# Designing a minibinder against a thiamine-binding protein domain

The target is a thiamine-binding protein domain-containing protein from Bacillota.

Target sequence: MTKINASIAVQVLPMTADKEDIIRIVDHVIAYIEASGVTYQVGAFESTLEGDYDKLMTVLKALPLVAAEITDIPVMLYTKINMVPNGEVLTIAQKTDKYL

Starting binder sequence: GRRERDRELFITPVILASPAGVRLKGFEIYRRRGDRWELLVRRRSRVDESEEAIFEELQQAARAELARLLQ

Computed backbone of the complex, before any changes:
């Protein structure tokens, strides 16, 4: 059984005012996250990933390169990583289910 | 208890992707100490570092703190 010892919140912020470009770039990055197979949830402001710390860090390392594939617009990634070695973090479901 | 809370890390990297490459603007690493967070590492952007170096530095710093917590 794979432990959920880490969670990452990431805001993908293209440095443009063009809303169509923002959506296009963010959707491209989200598609990569989906393809990676990690558990994730897209929020209105940021995306949350959860699972094994080493796997999540591999995904995070890829995200800026993925954004750069389709744009010359600078993209800022603001990230927050929570992890508990040999333990577990609160899951997305544990944080959100009572609000659905 | 206290030992479990003292094993928690919080890491805050800020990353910029641009035509010039990928830059780590900076990061902080905190550990849980009882009811407080203790800052362990604060690093600012270095304009001459490669993307490979910045991610390796972040991972090495995080792994070092994890190793200390697990001992």
């Amino acid at each position: 059984m794979t432990k959920i010892n880490a969670s990452i919140a990431v805001q993908v912020l293209p440095m443009t005012a063009d809303k169509e470009d923002i959506i296009r770039i963010v959707d491209h990055v989200i598609a990569y996250i989906e393809a990676s197979g990690v558990t994730y949830q897209v929020g209105a402001f940021e995306s949350t990933l959860e699972g094994d710390y080493d796997k999540l860090m591999t995904v995070l390392k890829a995200l800026p390169l993925v954004a750069a594939e389709i744009t010359d617009i600078p993209v800022m990634l603001y990230t927050k990583i929570n992890m508990v070695p040999n333990g577990e973090v609160l899951t997305i479901a544990q944080k959100t289910d009572k609000y659905l | 208890g206290r030992r479990e809370r003292d094993r928690e890390l919080f890491i805050t990297p800020v990353i910029l992707a641009s035509p010039a490459g990928v830059r780590l603007k900076g990061f902080e690493i905190y550990r849980r100490r009882g009811d407080r967070w203790e800052l362990l590492v604060r690093r600012r952007s270095r304009v001459d570092e490669s993307e490979e170096a910045i991610f390796e530095e972040l991972q090495q710093a995080a792994r070092a703190e994890l190793a200390r917590l697990l001992q």

However plausible they look, the structures and binding effects described here are computed predictions, not measurements.

## 1. Leu66→Ala

In the starting binder, our first parent sequence, Leu66 of the second helix rests against the target's Met83 and Pro85. What happens if it shrinks to alanine?

Prediction: Computed binding goes down, and the parent sequence stays. No reliable bound structure emerges, but the loss of nonpolar bulk probably leaves this helix poorly supported against the target.

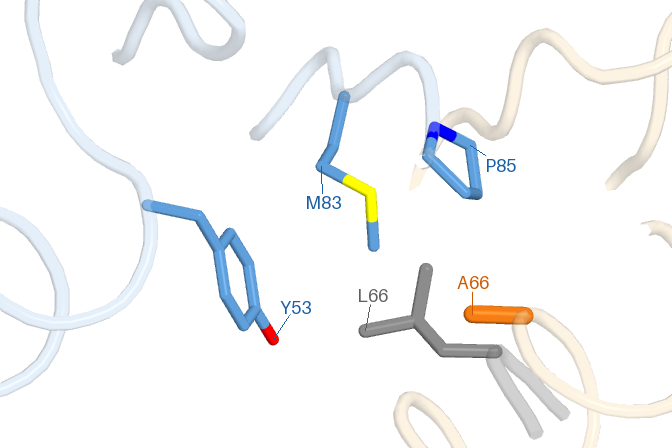
Leu66→Ala with target Tyr53, Met83 and Pro85, showing the old side chain in gray, the new one in orange and target residues in blue. In every panel, a dashed line is a polar contact in that particular model; the text follows the consensus of the predictions, so the two can differ.

## 2. Leu9→Gly

Leu9, in the binder's first strand, touches target Met83 and uses its backbone to hydrogen-bond with Met83 and Asn82. Can glycine do the same job?

Prediction: The predicted loss is large, the binder's placement becomes uncertain, and the replacement is dropped. Glycine has the same backbone bonding groups, but its flexibility and missing side chain likely unsettle the strand.

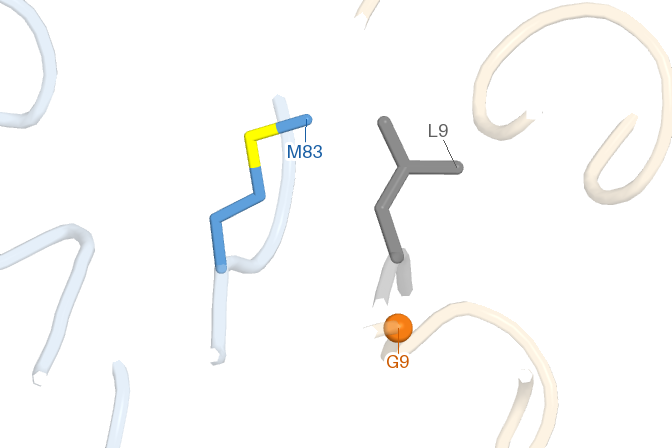
Leu9→Gly beside target Met83.

## 3. Phe10→Leu

The binder's next residue, Phe10, lies against target Lys80 and Asn82. How does leucine compare with the aromatic ring?

Prediction: Computed binding is about the same, and Phe10 stays. Leucine only grazes target Lys80, Ile81 and Asn82. Binder Arg7 loses its hydrogen bond to target Pro85, while binder Leu9 loses its bond to Asn82 and its packing with Met83, suggesting that these contacts contribute little.

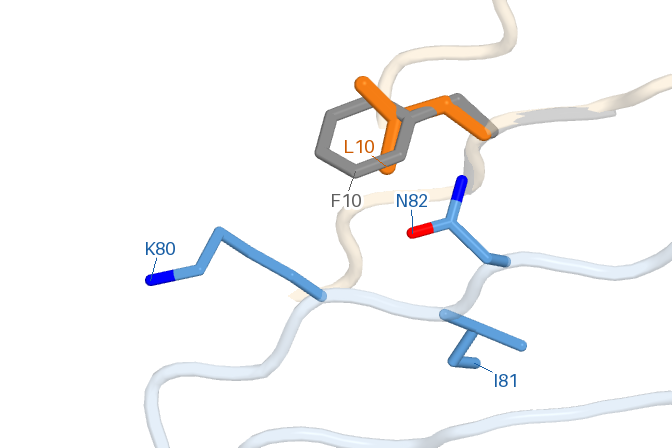
Phe10→Leu with target Lys80, Ile81 and Asn82.

## 4. Arg63→His

Arg63, on the binder's second helix, makes no consistent contact with the target. Does it matter if histidine takes its place?

Prediction: The replacement is computed to be strongly unfavorable and is not kept. No dependable complex emerges, and the contacts do not explain the loss. Arginine may stabilize the helix or supply a useful longer-range charge.

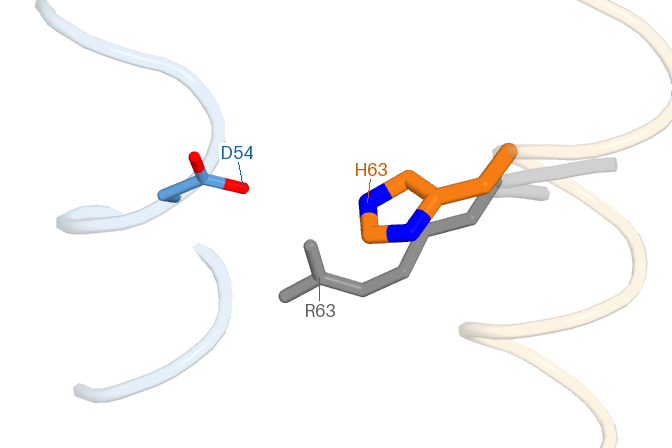
Arg63→His near target Asp54, with the variant overlaid on the earlier design's pose.

## 5. Ala62→Val

On the same helix, Ala62 just brushes target Tyr53. What do the extra methyl groups of valine do here?

Prediction: Computed binding goes up, and this design becomes the parent sequence. Val62 sits against Tyr53, probably filling space beside the ring that alanine leaves open. The gain comes even though binder Leu9 gives up its hydrogen bond to target Asn82 and its packing with Met83.

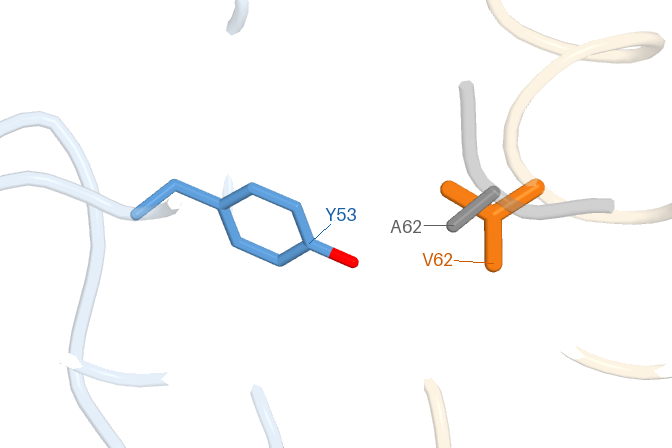
Ala62→Val beside target Tyr53.

## 6. Ile54→Val

Binder Ile54, also in the second helix, has no lasting contact with the target. What follows from shortening it to valine?

Prediction: Predicted binding holds level, and Ile54 is retained. Valine makes no steady target contact either, and as a similar branched, nonpolar residue it presumably serves the fold equally well.

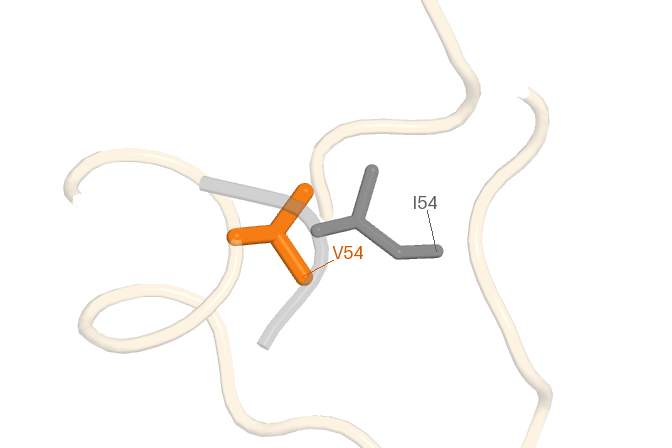
Ile54→Val, with no target residue near enough to be drawn.

## 7. Leu66→Ala

With Val62 in place, binder Leu66 still contacts target Met83 and Pro85. How does alanine at position 66 fare in this setting?

Prediction: This time there is a predicted gain, and Ala66 joins the parent sequence. It keeps the Pro85 contact and lets go of Met83. Only Val62 distinguishes this design from design 1, so the two positions are coupled. They lie a helical turn apart, and added bulk at one may make a smaller residue fit better at the other.

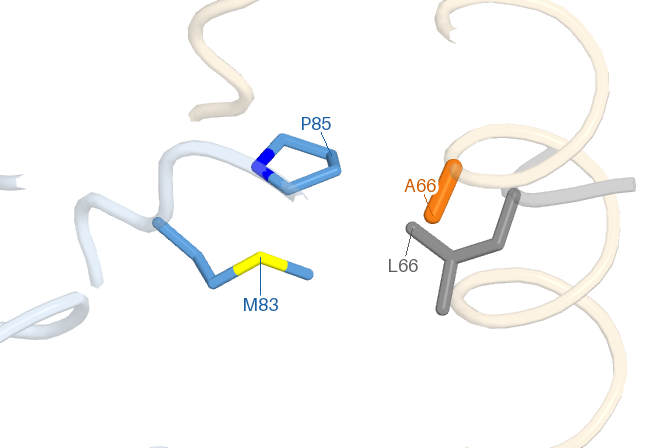
Leu66→Ala with target Met83 and Pro85.

## 8. Arg7→Asn

Arg7, in the binder's first helix, now only skims the target from Met83 to Asn86. What if it becomes the shorter, neutral asparagine?

Prediction: The replacement is computed to be neutral and is not adopted. Asn7 lightly touches Met83, Val84 and Pro85, so one marginal contact seems to stand in for another.

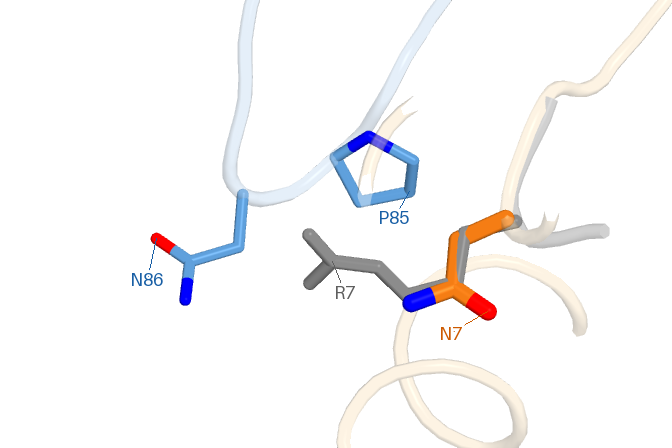
Arg7→Asn near target Pro85 and Asn86.

## 9. Ile15→Trp

Ile15, in the binder's second strand, touches Leu60 and Pro64 on a target helix and pairs its backbone with target Leu77. What does a side chain as large as tryptophan do here?

Prediction: Computed binding goes up sharply, and Trp15 enters the parent sequence. It preserves those interactions and also lies against target Leu77 and Thr79, apparently filling the space between helix and strand more completely.

The binder's second helix gains contacts too: Glu51 forms a salt bridge with target Lys61, Phe55 meets target Met57, and Gln59 hydrogen-bonds to target Tyr53. Part of the benefit may therefore come from better seating of the whole binder.

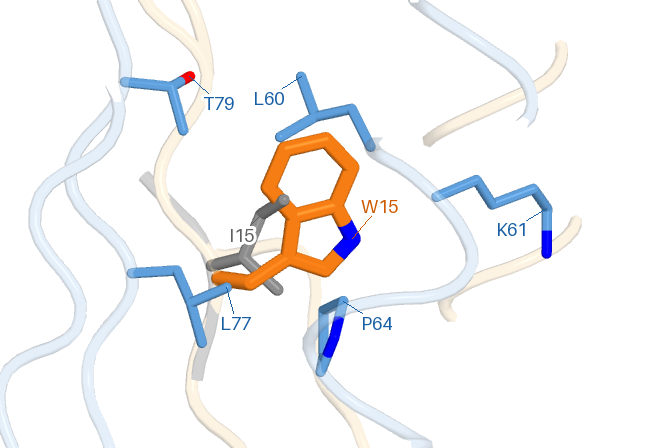
Ile15→Trp among target Leu60, Lys61, Pro64, Leu77 and Thr79.

## 10. Val14→Ala

The neighboring binder residue, Val14, leans on target Tyr78. Is alanine enough here?

Prediction: Computed binding scarcely moves, and Val14 remains. Alanine still reaches Tyr78, although binder Pro13 loses its packing with target Thr79. A methyl group appears sufficient for this contact.

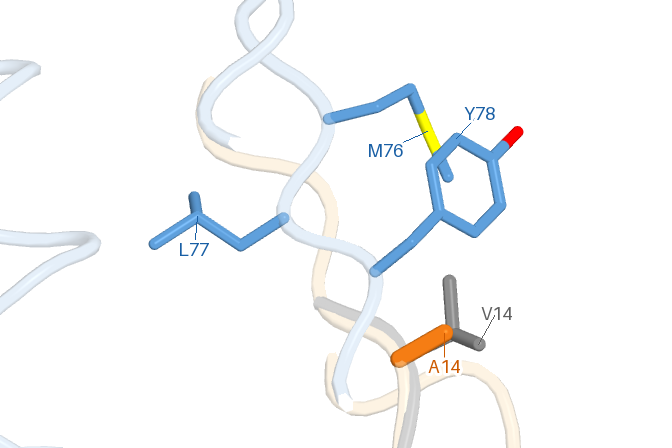
Val14→Ala with target Met76, Leu77 and Tyr78.

## 11. Ser18→Thr

Ser18 sits in a binder loop against target Pro74. Does threonine's added methyl make a difference?

Prediction: No real change is predicted, so serine stays. Threonine meets the same proline, and its methyl seems to find nothing further to engage.

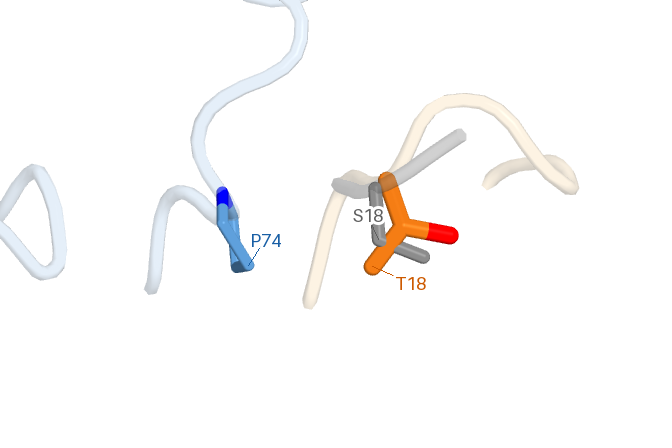
Ser18→Thr beside target Pro74.

## 12. Leu70→Val

Near the end of the binder's second helix, Leu70 contacts target Pro85 and Asn86. How does the shorter valine perform?

Prediction: This design is predicted to bind about as well as the parent sequence, which keeps Leu70. Valine touches both residues, suggesting that leucine's reach is not needed.

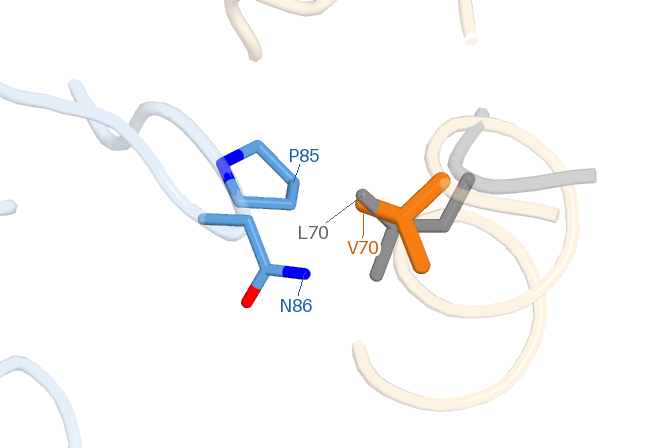
Leu70→Val with target Pro85 and Asn86.

## 13. Glu4→Tyr

Glu4, in the binder's first helix, rests on target Val84 and hydrogen-bonds to the backbone of target Glu88. What comes of trading its carboxylate for a tyrosine ring?

Prediction: Computed binding is essentially unchanged, and Glu4 stays. Tyrosine holds the Val84 contact without the hydrogen bond. Either that bond is worth little or the ring compensates.

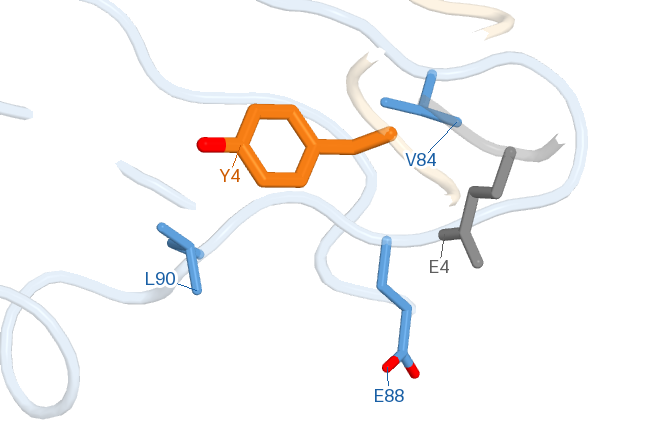
Glu4→Tyr with target Val84, Glu88 and Leu90, the old binder overlaid on the new pose.

## 14. Phe10→Leu

In the current parent sequence, Phe10 lies against target Lys80. With positions 15, 62 and 66 altered, does leucine behave differently than in design 3?

Prediction: Again there is neither a predicted gain nor a loss, and Phe10 is retained. Leucine makes only glancing contact with target Lys80, Ile81 and Asn82, so the ring seems dispensable in both settings.

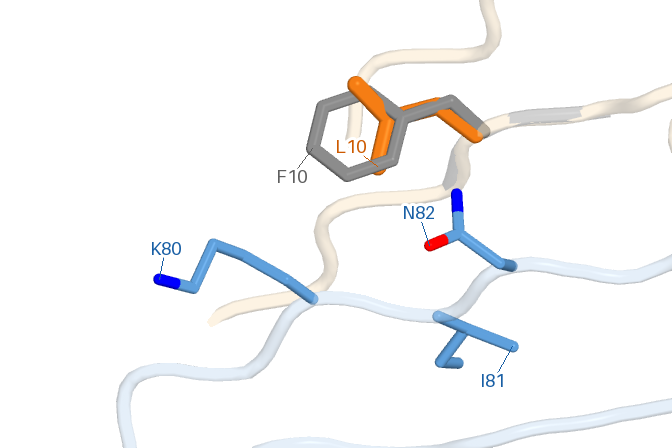
Phe10→Leu beside target Lys80, Ile81 and Asn82.

## 15. Glu8→Gln

Glu8, in the loop before the binder's first strand, hydrogen-bonds to target Asn82 and touches Val84. What happens when glutamine removes the charge but keeps the shape?

Prediction: Computed binding stays about level, and the replacement is set aside. Gln8 retains the Val84 contact but not the bond, and binder Glu4 loses its hold on target Val84 and Glu88. These polar bonds probably gain little over bonds to water.

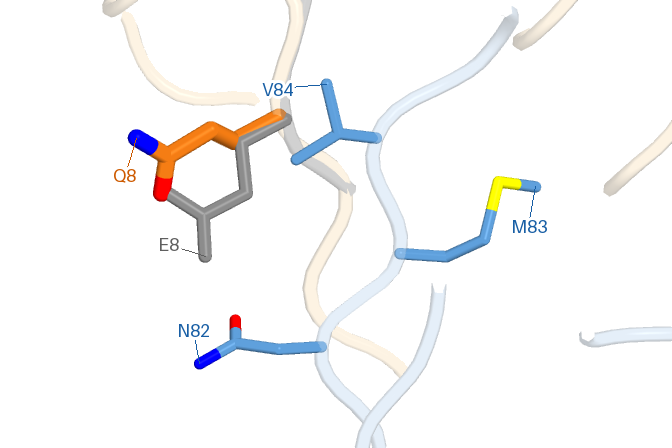
Glu8→Gln with target Asn82, Met83 and Val84.

## 16. Glu4→Asn

Return to binder Glu4, with its contact to target Val84 and its bond to the Glu88 backbone. What should we expect from a small, neutral asparagine?

Prediction: The computed effect is negligible, and Glu4 remains. Like tyrosine, asparagine touches Val84 and loses the bond. With no ring to compensate, the simpler reading is that the bond matters little.

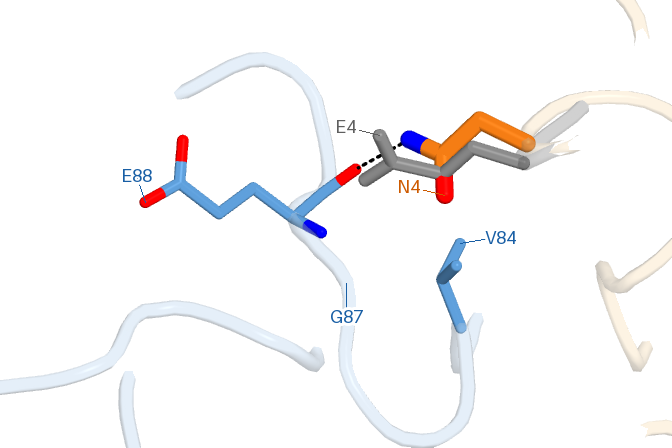
Glu4→Asn near target Val84, Gly87 and Glu88.

## 17. Trp15→Phe

Binder Trp15 nestles among target Leu60, Pro64, Leu77 and Thr79. Can phenylalanine's single ring cover the same ground?

Prediction: The two designs are predicted to bind about equally, and Trp15 stays. Phenylalanine keeps all these contacts and the backbone bond to Leu77. The site appears to reward a broad aromatic face without needing tryptophan's ring nitrogen.

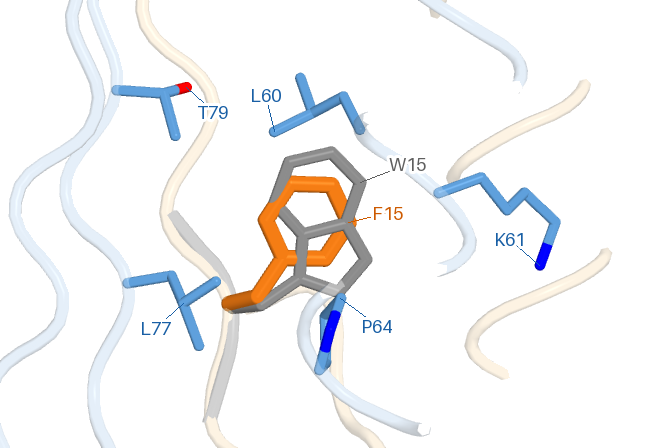
Trp15→Phe among target Leu60, Lys61, Pro64, Leu77 and Thr79.

## 18. Leu9→Glu

Binder Leu9 now engages the target only through a backbone hydrogen bond with Met83. Is its side chain free to become glutamate?

Prediction: Computed binding goes down steeply, no trustworthy bound arrangement appears, and Leu9 is kept. Its direct contacts do not account for this. Since glycine fares similarly, a nonpolar side chain may be needed to hold the strand in position for pairing.

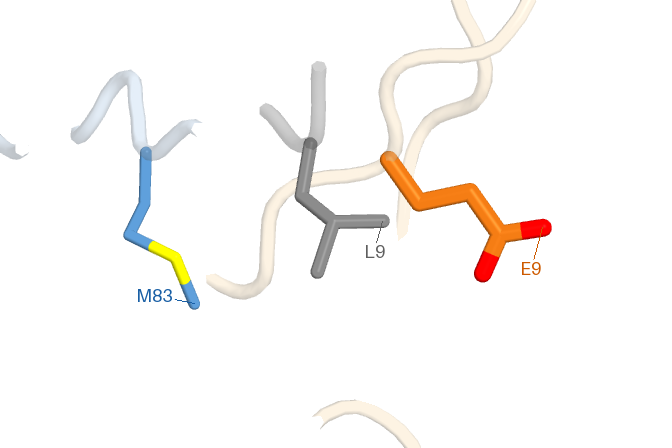
Leu9→Glu beside target Met83, with the variant overlaid on the earlier design's pose.

## 19. Ile11→Tyr

Ile11, in the binder's first strand, meets target Ile81 through both side-chain contact and backbone hydrogen bonding. What does a larger aromatic residue, tyrosine, bring here?

Prediction: This design is predicted to bind worse, so Ile11 stays. Tyr11 keeps both Ile81 interactions and reaches target Tyr53, touching it and forming a hydrogen bond. However, binder Val62 loses its packing with Tyr53, and binder Pro13 its packing with target Thr79. The ring likely displaces contacts worth more than those it adds.

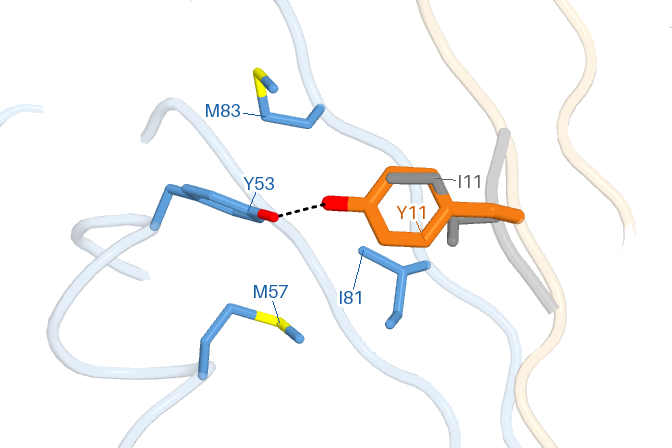
Ile11→Tyr with target Tyr53, Met57, Ile81 and Met83.

## What does this target want from a binder?

The best of the series is design 9, which carries Ala62→Val, Leu66→Ala and Ile15→Trp. It is predicted to bind far better than the start, with a confidently modelled interface.

Final binder sequence: GRRERDRELFITPVWLASPAGVRLKGFEIYRRRGDRWELLVRRRSRVDESEEAIFEELQQAVRAEAARLLQ

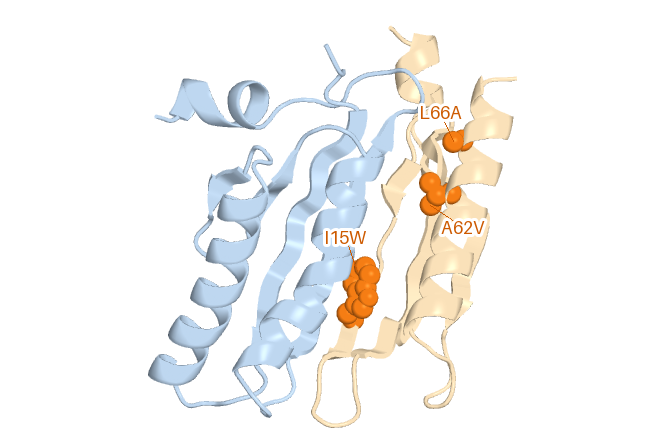
The final complex, with the target in pale blue, the binder in pale orange and side chains that differ from the start as orange spheres.

The predictions favor a binder that pairs its backbone along the target's strand, joining binder positions 9, 11, 13, 15 and 17 to target Met83, Ile81, Thr79, Leu77 and Val75. The largest predicted gain comes from an aromatic residue at binder position 15, where tryptophan or phenylalanine spans the target's helix and strand.

On the binder's second helix, they favor valine at 62 against target Tyr53, together with alanine at 66 against target Pro85. Binder Glu51, Phe55 and Gln59 add charged, nonpolar and hydrogen-bonding contacts, though none is varied individually. Binder positions 4, 7, 8, 10, 14, 18, 54 and 70 tolerate the replacements tried.

The predictions favor keeping nonpolar Leu9 and Ile11 in the binder, along with Arg63 despite its lack of steady target contact. They argue against glycine or glutamate at 9, tyrosine at 11, histidine at 63, and alanine at 66 while position 62 is also alanine.